# Reshaping a nanobody's loops against an AraC family regulator

The starting design was a 124-residue nanobody, modelled with all three binding loops against a bacterial AraC family transcriptional regulator, at a site where strand meets helix. Each effect on binding described here was computed, like the structures, and none was measured in an experiment.

Target sequence: MSAELLIAERFALDDLSFVEMVVWQLEAPVAGCEHALKYRLAYVIEGRCVVRYDNEAGKGDHRHIGGREMQYTFRSLDALQIDFWSDVSEREARK

Starting nanobody: QVQLVESGGGLVQAGDSLRVSCAGSGFTIIPLRMGWFRQAPGKEREFVASIDILGDTDYADSVRGRFTISRDNAESMMYLQMNSLKPEDTAVYYCAATFGIIRDVSSPENYKYWGQGTQVTVSS

Backbone model:
Amino acid sequence: MSAELLIAERFALDDLSFVEMVVWQLEAPVAGCEHALKYRLAYVIEGRCVVRYDNEAGKGDHRHIGGREMQYTFRSLDALQIDFWSDVSEREARK
Amino acid sequence: QVQLVESGGGLVQAGDSLRVSCAGSGFTIIPLRMGWFRQAPGKEREFVASIDILGDTDYADSVRGRFTISRDNAESMMYLQMNSLKPEDTAVYYCAATFGIIRDVSSPENYKYWGQGTQVTVSS
Repeated sequence: MSAELLIAERFALDDLSFVEMVVWQLEAPVAGCEHALKYRLAYVIEGRCVVRYDNEAGKGDHRHIGGREMQYTFRSLDALQIDFWSDVSEREARK
Repeated sequence: QVQLVESGGGLVQAGDSLRVSCAGSGFTIIPLRMGWFRQAPGKEREFVASIDILGDTDYADSVRGRFTISRDNAESMMYLQMNSLKPEDTAVYYCAATFGIIRDVSSPENYKYWGQGTQVTVSS
């Protein structure tokens, strides 16, 4: 399956935390989705993933907040980024 | 390649309003924070305003209440509405952007991408 890498970035937020964003454009819809963007966006504090947005094969679009897995309604790559940073910002405010 | 281009600068009278714009291109991801800085002749570049990806804003004290920053993530645009302009606002205005979280939004070295600037001149 051909895929094009659209985003592959890692941002250190401080000594103990970072954000990683990886997005691929596939030629066919991601398994369990009606769109062709495969992604993993993660916010990690002290080696523990606190916020994650991903669409693993067969599971569709999901987000993970504080150990809870929830379905996520994908709208666009832009909306994905904004939604992810909104959750990250809430968690940063609690630090 | 990432580019930022400012426009809308000009010559105005004290008390007038002016809107400057920043057009971004070459962004694969939305900048986490964008900002406006300005530099008058013989002075250091100084912070004016910034706005993050969620719309949260910060302003220099000298412009608070007179200037309004906004952004349109879908069109890769940022704006600065400048009301009640004063001669001391005369400067080249620069658009800046970064993809990282920064704690000191007023520090120019924390912004990775910069435009070429647009001149704003306020006569008395």

Numbering runs sequentially along each chain, with no antibody scheme. In CDR1, T28 and I29 lay against the target's strand residues L6, I7 and F11, while I29, I30 and L32 reached its helical D78, Q81 and W85. In CDR2, I53 and L54 met the target's I82, W85 and S86. In CDR3, F99 and I101 covered the target's F11, L13 and W85, and R103 formed a salt bridge with its E92.

## Round 1: L to T at position 54, G to L at position 100

The calculation disfavored this pair, and the starting design remained the running best. L54 had rested on the target's S86, and G100 had grazed its F11. The variant could not be placed reliably, so no new contacts explain the result.

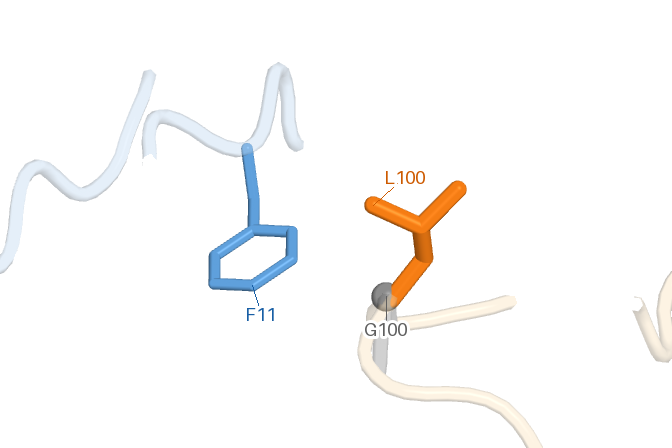
G to L at position 100 near the target's F11, overlaid on the earlier pose, with the old side chain gray, the new one orange and target residues blue. These views use one predicted model apiece and draw its polar contacts as dashes; some don't hold up in repeat predictions, and the text doesn't count them.

## Round 2: L to V at position 32, G to N at position 100

These replacements were favored and became the running best. The shorter V32 still met the target's W85, and N100 brushed its F11, A12 and L13. Although I101 left the target's L13, T28 gained contact with its I7 and a backbone hydrogen bond to its Q81. CDR1 may have seated better, but neither replacement can take sole credit.

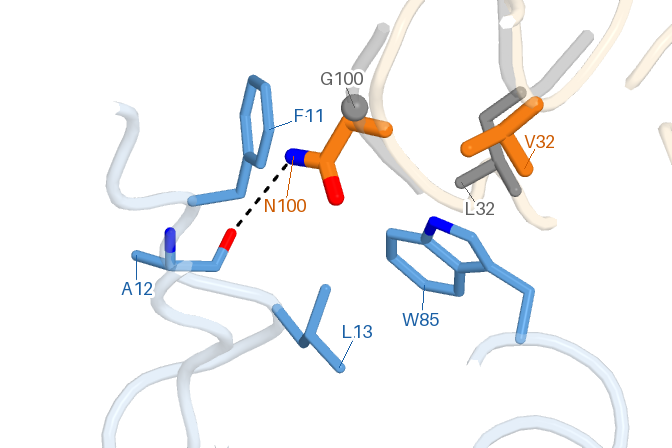
L to V at position 32 and G to N at position 100, with the target's F11, A12, L13 and W85.

## Round 3: I to R at position 29, V to A at position 32

This variant was strongly disfavored. I29 had lain across the target's I7, E9 and F11, and V32 against its W85. No dependable pose emerged, though putting a charge beside the greasy I7 and F11 could plausibly be costly.

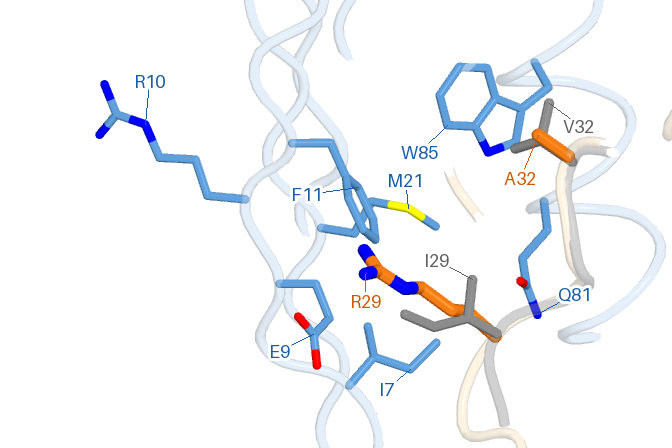
I to R at position 29 and V to A at position 32, overlaid on the earlier pose near the target's I7, E9, F11 and W85.

## Round 4: I to V at position 29, F to T at position 99

The calculation went against these smaller side chains. V29 kept the target's I7 but no longer reached E9 or F11, while T99 still touched F11. T28 lost its newly gained contacts. Thinner hydrophobic cover over the strand may have outweighed I101's return to the target's L13.

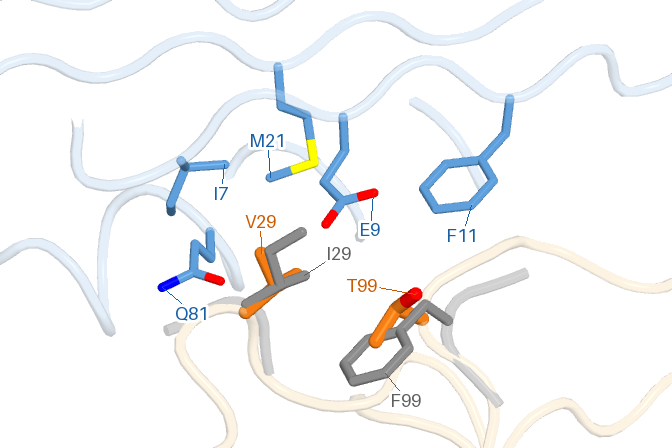
I to V at position 29 and F to T at position 99, with the target's I7, E9 and F11.

## Round 5: I to L at position 30, F to L at position 99

Favored by the calculation, both leucines were carried forward. L30 kept the contacts with the target's D78 and Q81, including a backbone hydrogen bond to Q81, and added I82. Leucine branches farther from the backbone than isoleucine, which may suit that reach. L99 stayed on the target's F11, and T28 regained its L6.

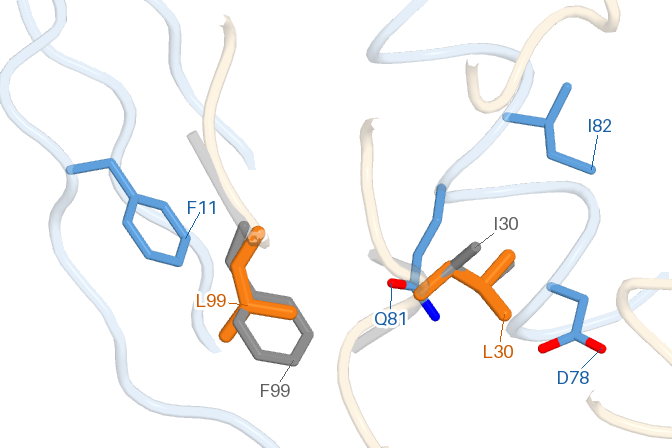
I to L at position 30 and F to L at position 99, with the target's F11, D78, Q81 and I82.

## Round 6: L to W at position 30, N to Y at position 100

The two aromatics were heavily disfavored. In the running best, L30 fitted against the target's helix, while N100 touched its F11 and hydrogen-bonded to its A12 backbone. Large rings may have crowded either spot, but the variant's placement was too uncertain to tell.

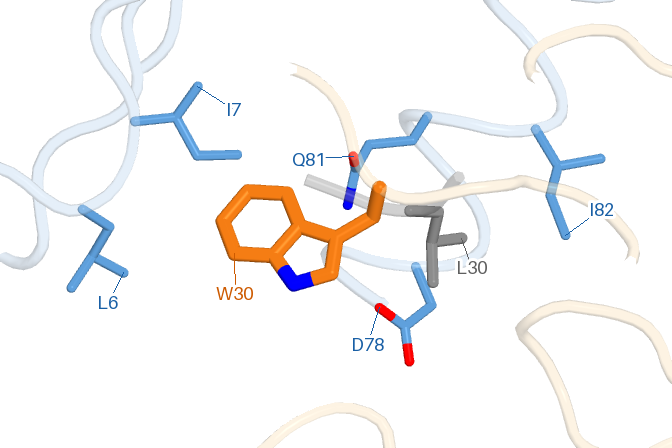
L to W at position 30, with the target's L6, I7, D78, Q81 and I82.

## Round 7: L to R at position 30, V to L at position 32

This pair was disfavored by a wide margin. R30 formed a salt bridge with the target's D78 but gave up packing against its Q81 and I82. L32 reached Q81 as well as W85, while T28 lost the target's I7 and its hydrogen bond. Exposed salt bridges compete with water, and this one apparently could not repay the disturbance to CDR1.

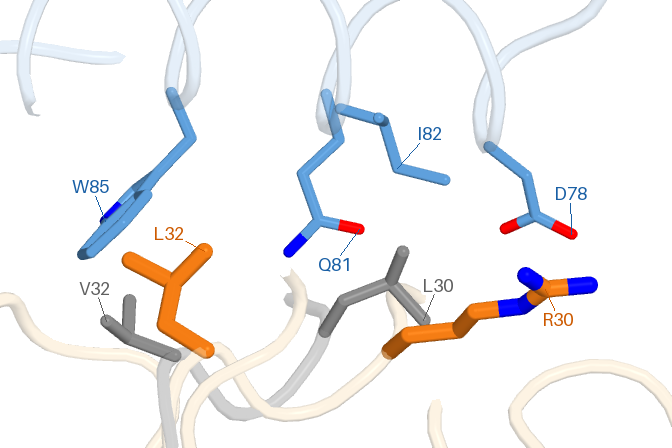
L to R at position 30 and V to L at position 32, with the target's D78, Q81, I82 and W85.

## Round 8: T to D at position 28, L to A at position 54

The calculation disfavored the variant. D28 lost threonine's contacts with the target's L6, I7 and Q81, and sat near its like-charged E9. A54 only skimmed the target's I82 and S86. Both repulsion and lost packing could have contributed.

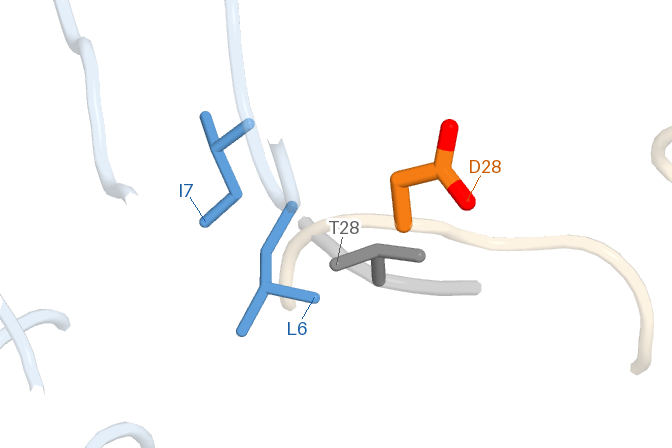
T to D at position 28, with the target's L6 and I7.

## Round 9: I to Y at position 29, L to N at position 54

These replacements were sharply disfavored. Y29 hydrogen-bonded to the target's E9, and N54 to its I82 backbone. However, position 29 no longer touched the target's F11, and T28 lost its hold on the target. The new polar bonds seem to have been a poor trade.

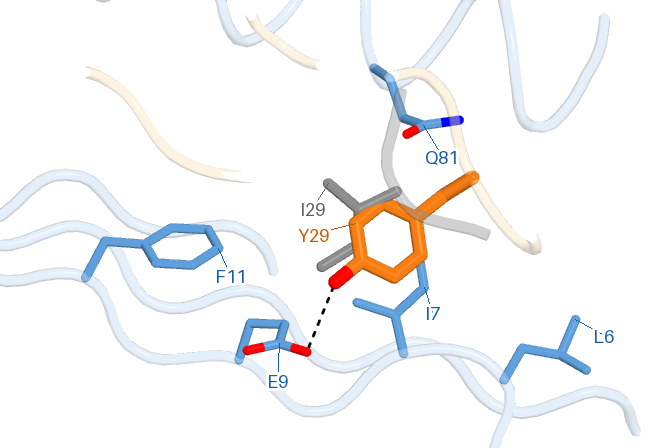
I to Y at position 29, with the target's L6, I7, E9, F11 and Q81.

## Round 10: L to F at position 99, R to Q at position 103

The calculation strongly disfavored this combination. R103, by now without its salt bridge, had sat near the target's positive K95. Q103 removed that pairing and hydrogen-bonded to the target's L13 backbone. Yet F99 hardly reached the target's F11, I29 shifted toward the helix, and T28 lost its hydrogen bond, suggesting a less suitable pose overall.

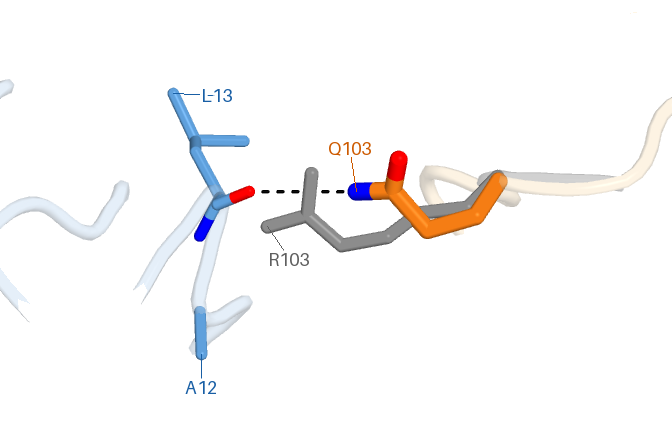
R to Q at position 103 near the target's A12 and L13, with the old binder laid onto the new pose.

## Round 11: D to N at position 56, T to V at position 98

The pair was favored and became the running best. Neither position touched the target consistently, before or after, so the contacts do not explain the gain. Removing a negative charge or subtly adjusting CDR3 might have helped.

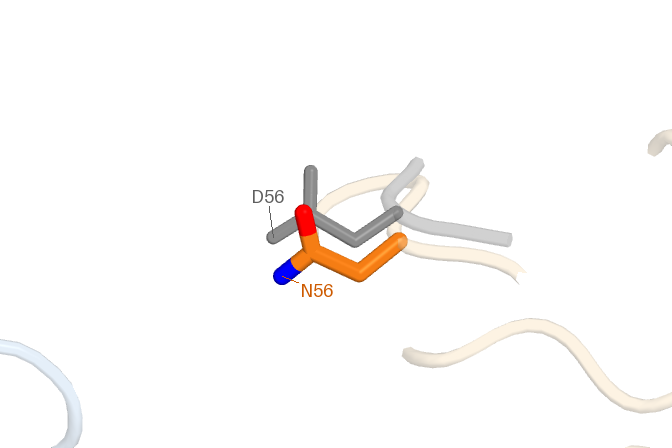
D to N at position 56, with no target residue close enough to draw.

## Round 12: V to A at position 32, N to T at position 100

The calculation was essentially indifferent, and the running best stayed. A32 still touched the target's W85. T100 kept the target's F11 and traded the A12 hydrogen bond for contact with W85. Alanine's acceptability here suggests that R29 was the larger problem in round 3.

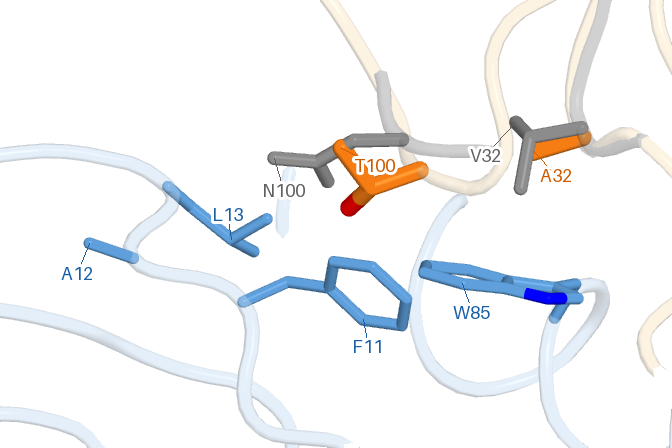
V to A at position 32 and N to T at position 100, with the target's F11, A12, L13 and W85.

## Round 13: I to T at position 29, I to V at position 53

This variant was disfavored. T29 retained the target's I7 and E9 but lost F11, while V53 retained its W85 but lost I82. Each shorter side chain gave up a hydrophobic partner, a likely source of the decline.

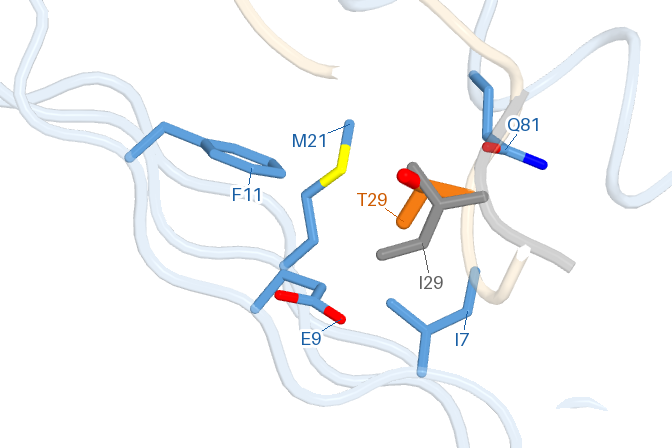
I to T at position 29, with the target's I7, E9 and F11.

## Round 14: L to F at position 30, L to I at position 54

The calculation came down heavily against this pair. F30 and I54 kept their predecessors' partners, but T28 lost the target's L6, I7 and Q81. The larger ring may have displaced its neighbor in CDR1, although the effect of I54 cannot be separated.

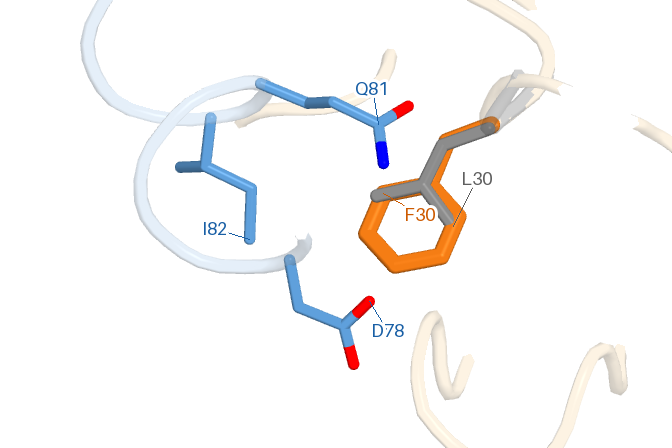
L to F at position 30, with the target's D78, Q81 and I82.

## Round 15: I to W at position 29, L to F at position 30

These replacements were strongly disfavored. W29 left the target's E9 and F11, reached inward to its M21, V23 and L41, and hydrogen-bonded to its L77 backbone. Meanwhile, F30 no longer packed against the target's Q81, T28 lost its hydrogen bond, and I53 left the target's W85. Deeper burial apparently came at the expense of the surrounding fit.

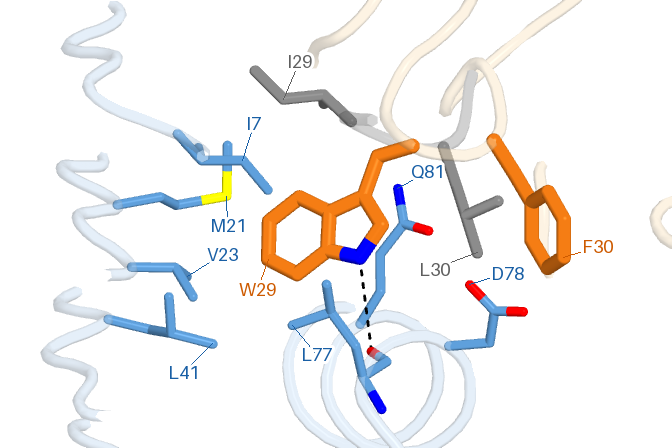
I to W at position 29 and L to F at position 30, with target residues including I7, M21, V23, L41, L77 and Q81.

## Round 16: I to K at position 29, L to V at position 54

Here the variant was disfavored by a large margin. K29 kept all of isoleucine's partners and added a salt bridge to the target's E9, while V54 stayed on its S86. The contacts alone do not explain the drop, though stripping water from a charge beside hydrophobic residues could be expensive.

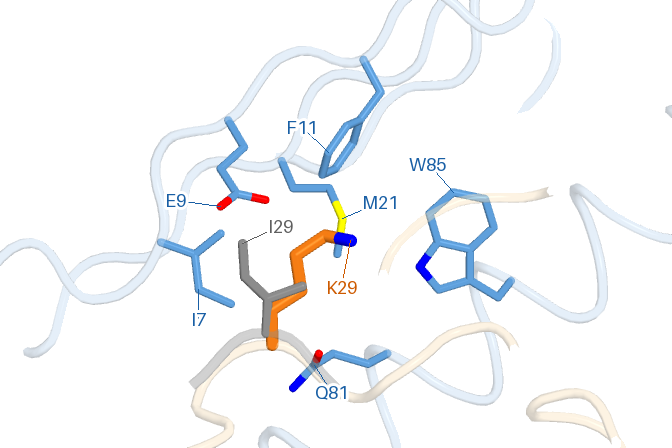
I to K at position 29, with the target's I7, E9 and F11.

## The final design

The overall best came from round 11. It carried L30, V32, N56, V98, L99 and N100, had a confidently modelled interface, and was strongly favored over the start.

Final nanobody: QVQLVESGGGLVQAGDSLRVSCAGSGFTILPVRMGWFRQAPGKEREFVASIDILGNTDYADSVRGRFTISRDNAESMMYLQMNSLKPEDTAVYYCAAVLNIIRDVSSPENYKYWGQGTQVTVSS

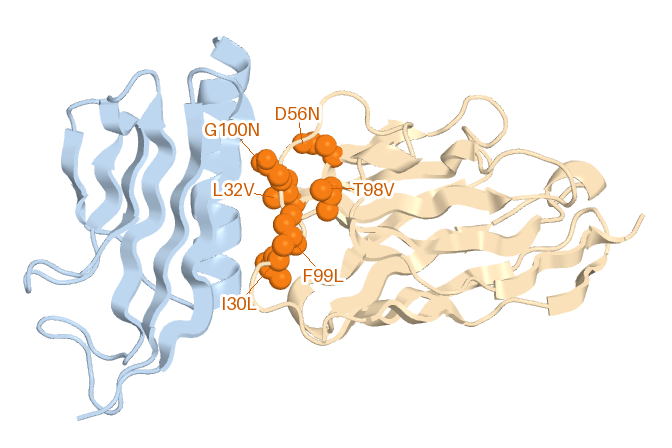
The final complex, with the target pale blue, the nanobody pale orange and side chains that differ from the start as orange spheres.

## What this target wants

The predictions favor medium-sized aliphatic side chains spanning the strand and helix. In CDR1, that means I29 against the target's I7, E9 and F11, and L30 against its D78, Q81 and I82. Beside them, T28 meets the target's L6 and I7 and makes a backbone hydrogen bond to its Q81, a bond that many disfavored variants lost.

Around the target's W85, the predictions favor a small residue at binder position 32, along with I53 and I101, while L54 covers the target's S86. Its F11 suits the binder's L99 and a compact polar residue at position 100, either asparagine or threonine.

The calculations argue against aromatic or positively charged residues at binder positions 29 and 30, an acid at 28, bulk at 100, and shortening 29, 53 or 54. Because replacements came in pairs, these preferences are inferences, but new salt bridges and hydrogen bonds repeatedly failed to rescue variants that disturbed the hydrophobic fit.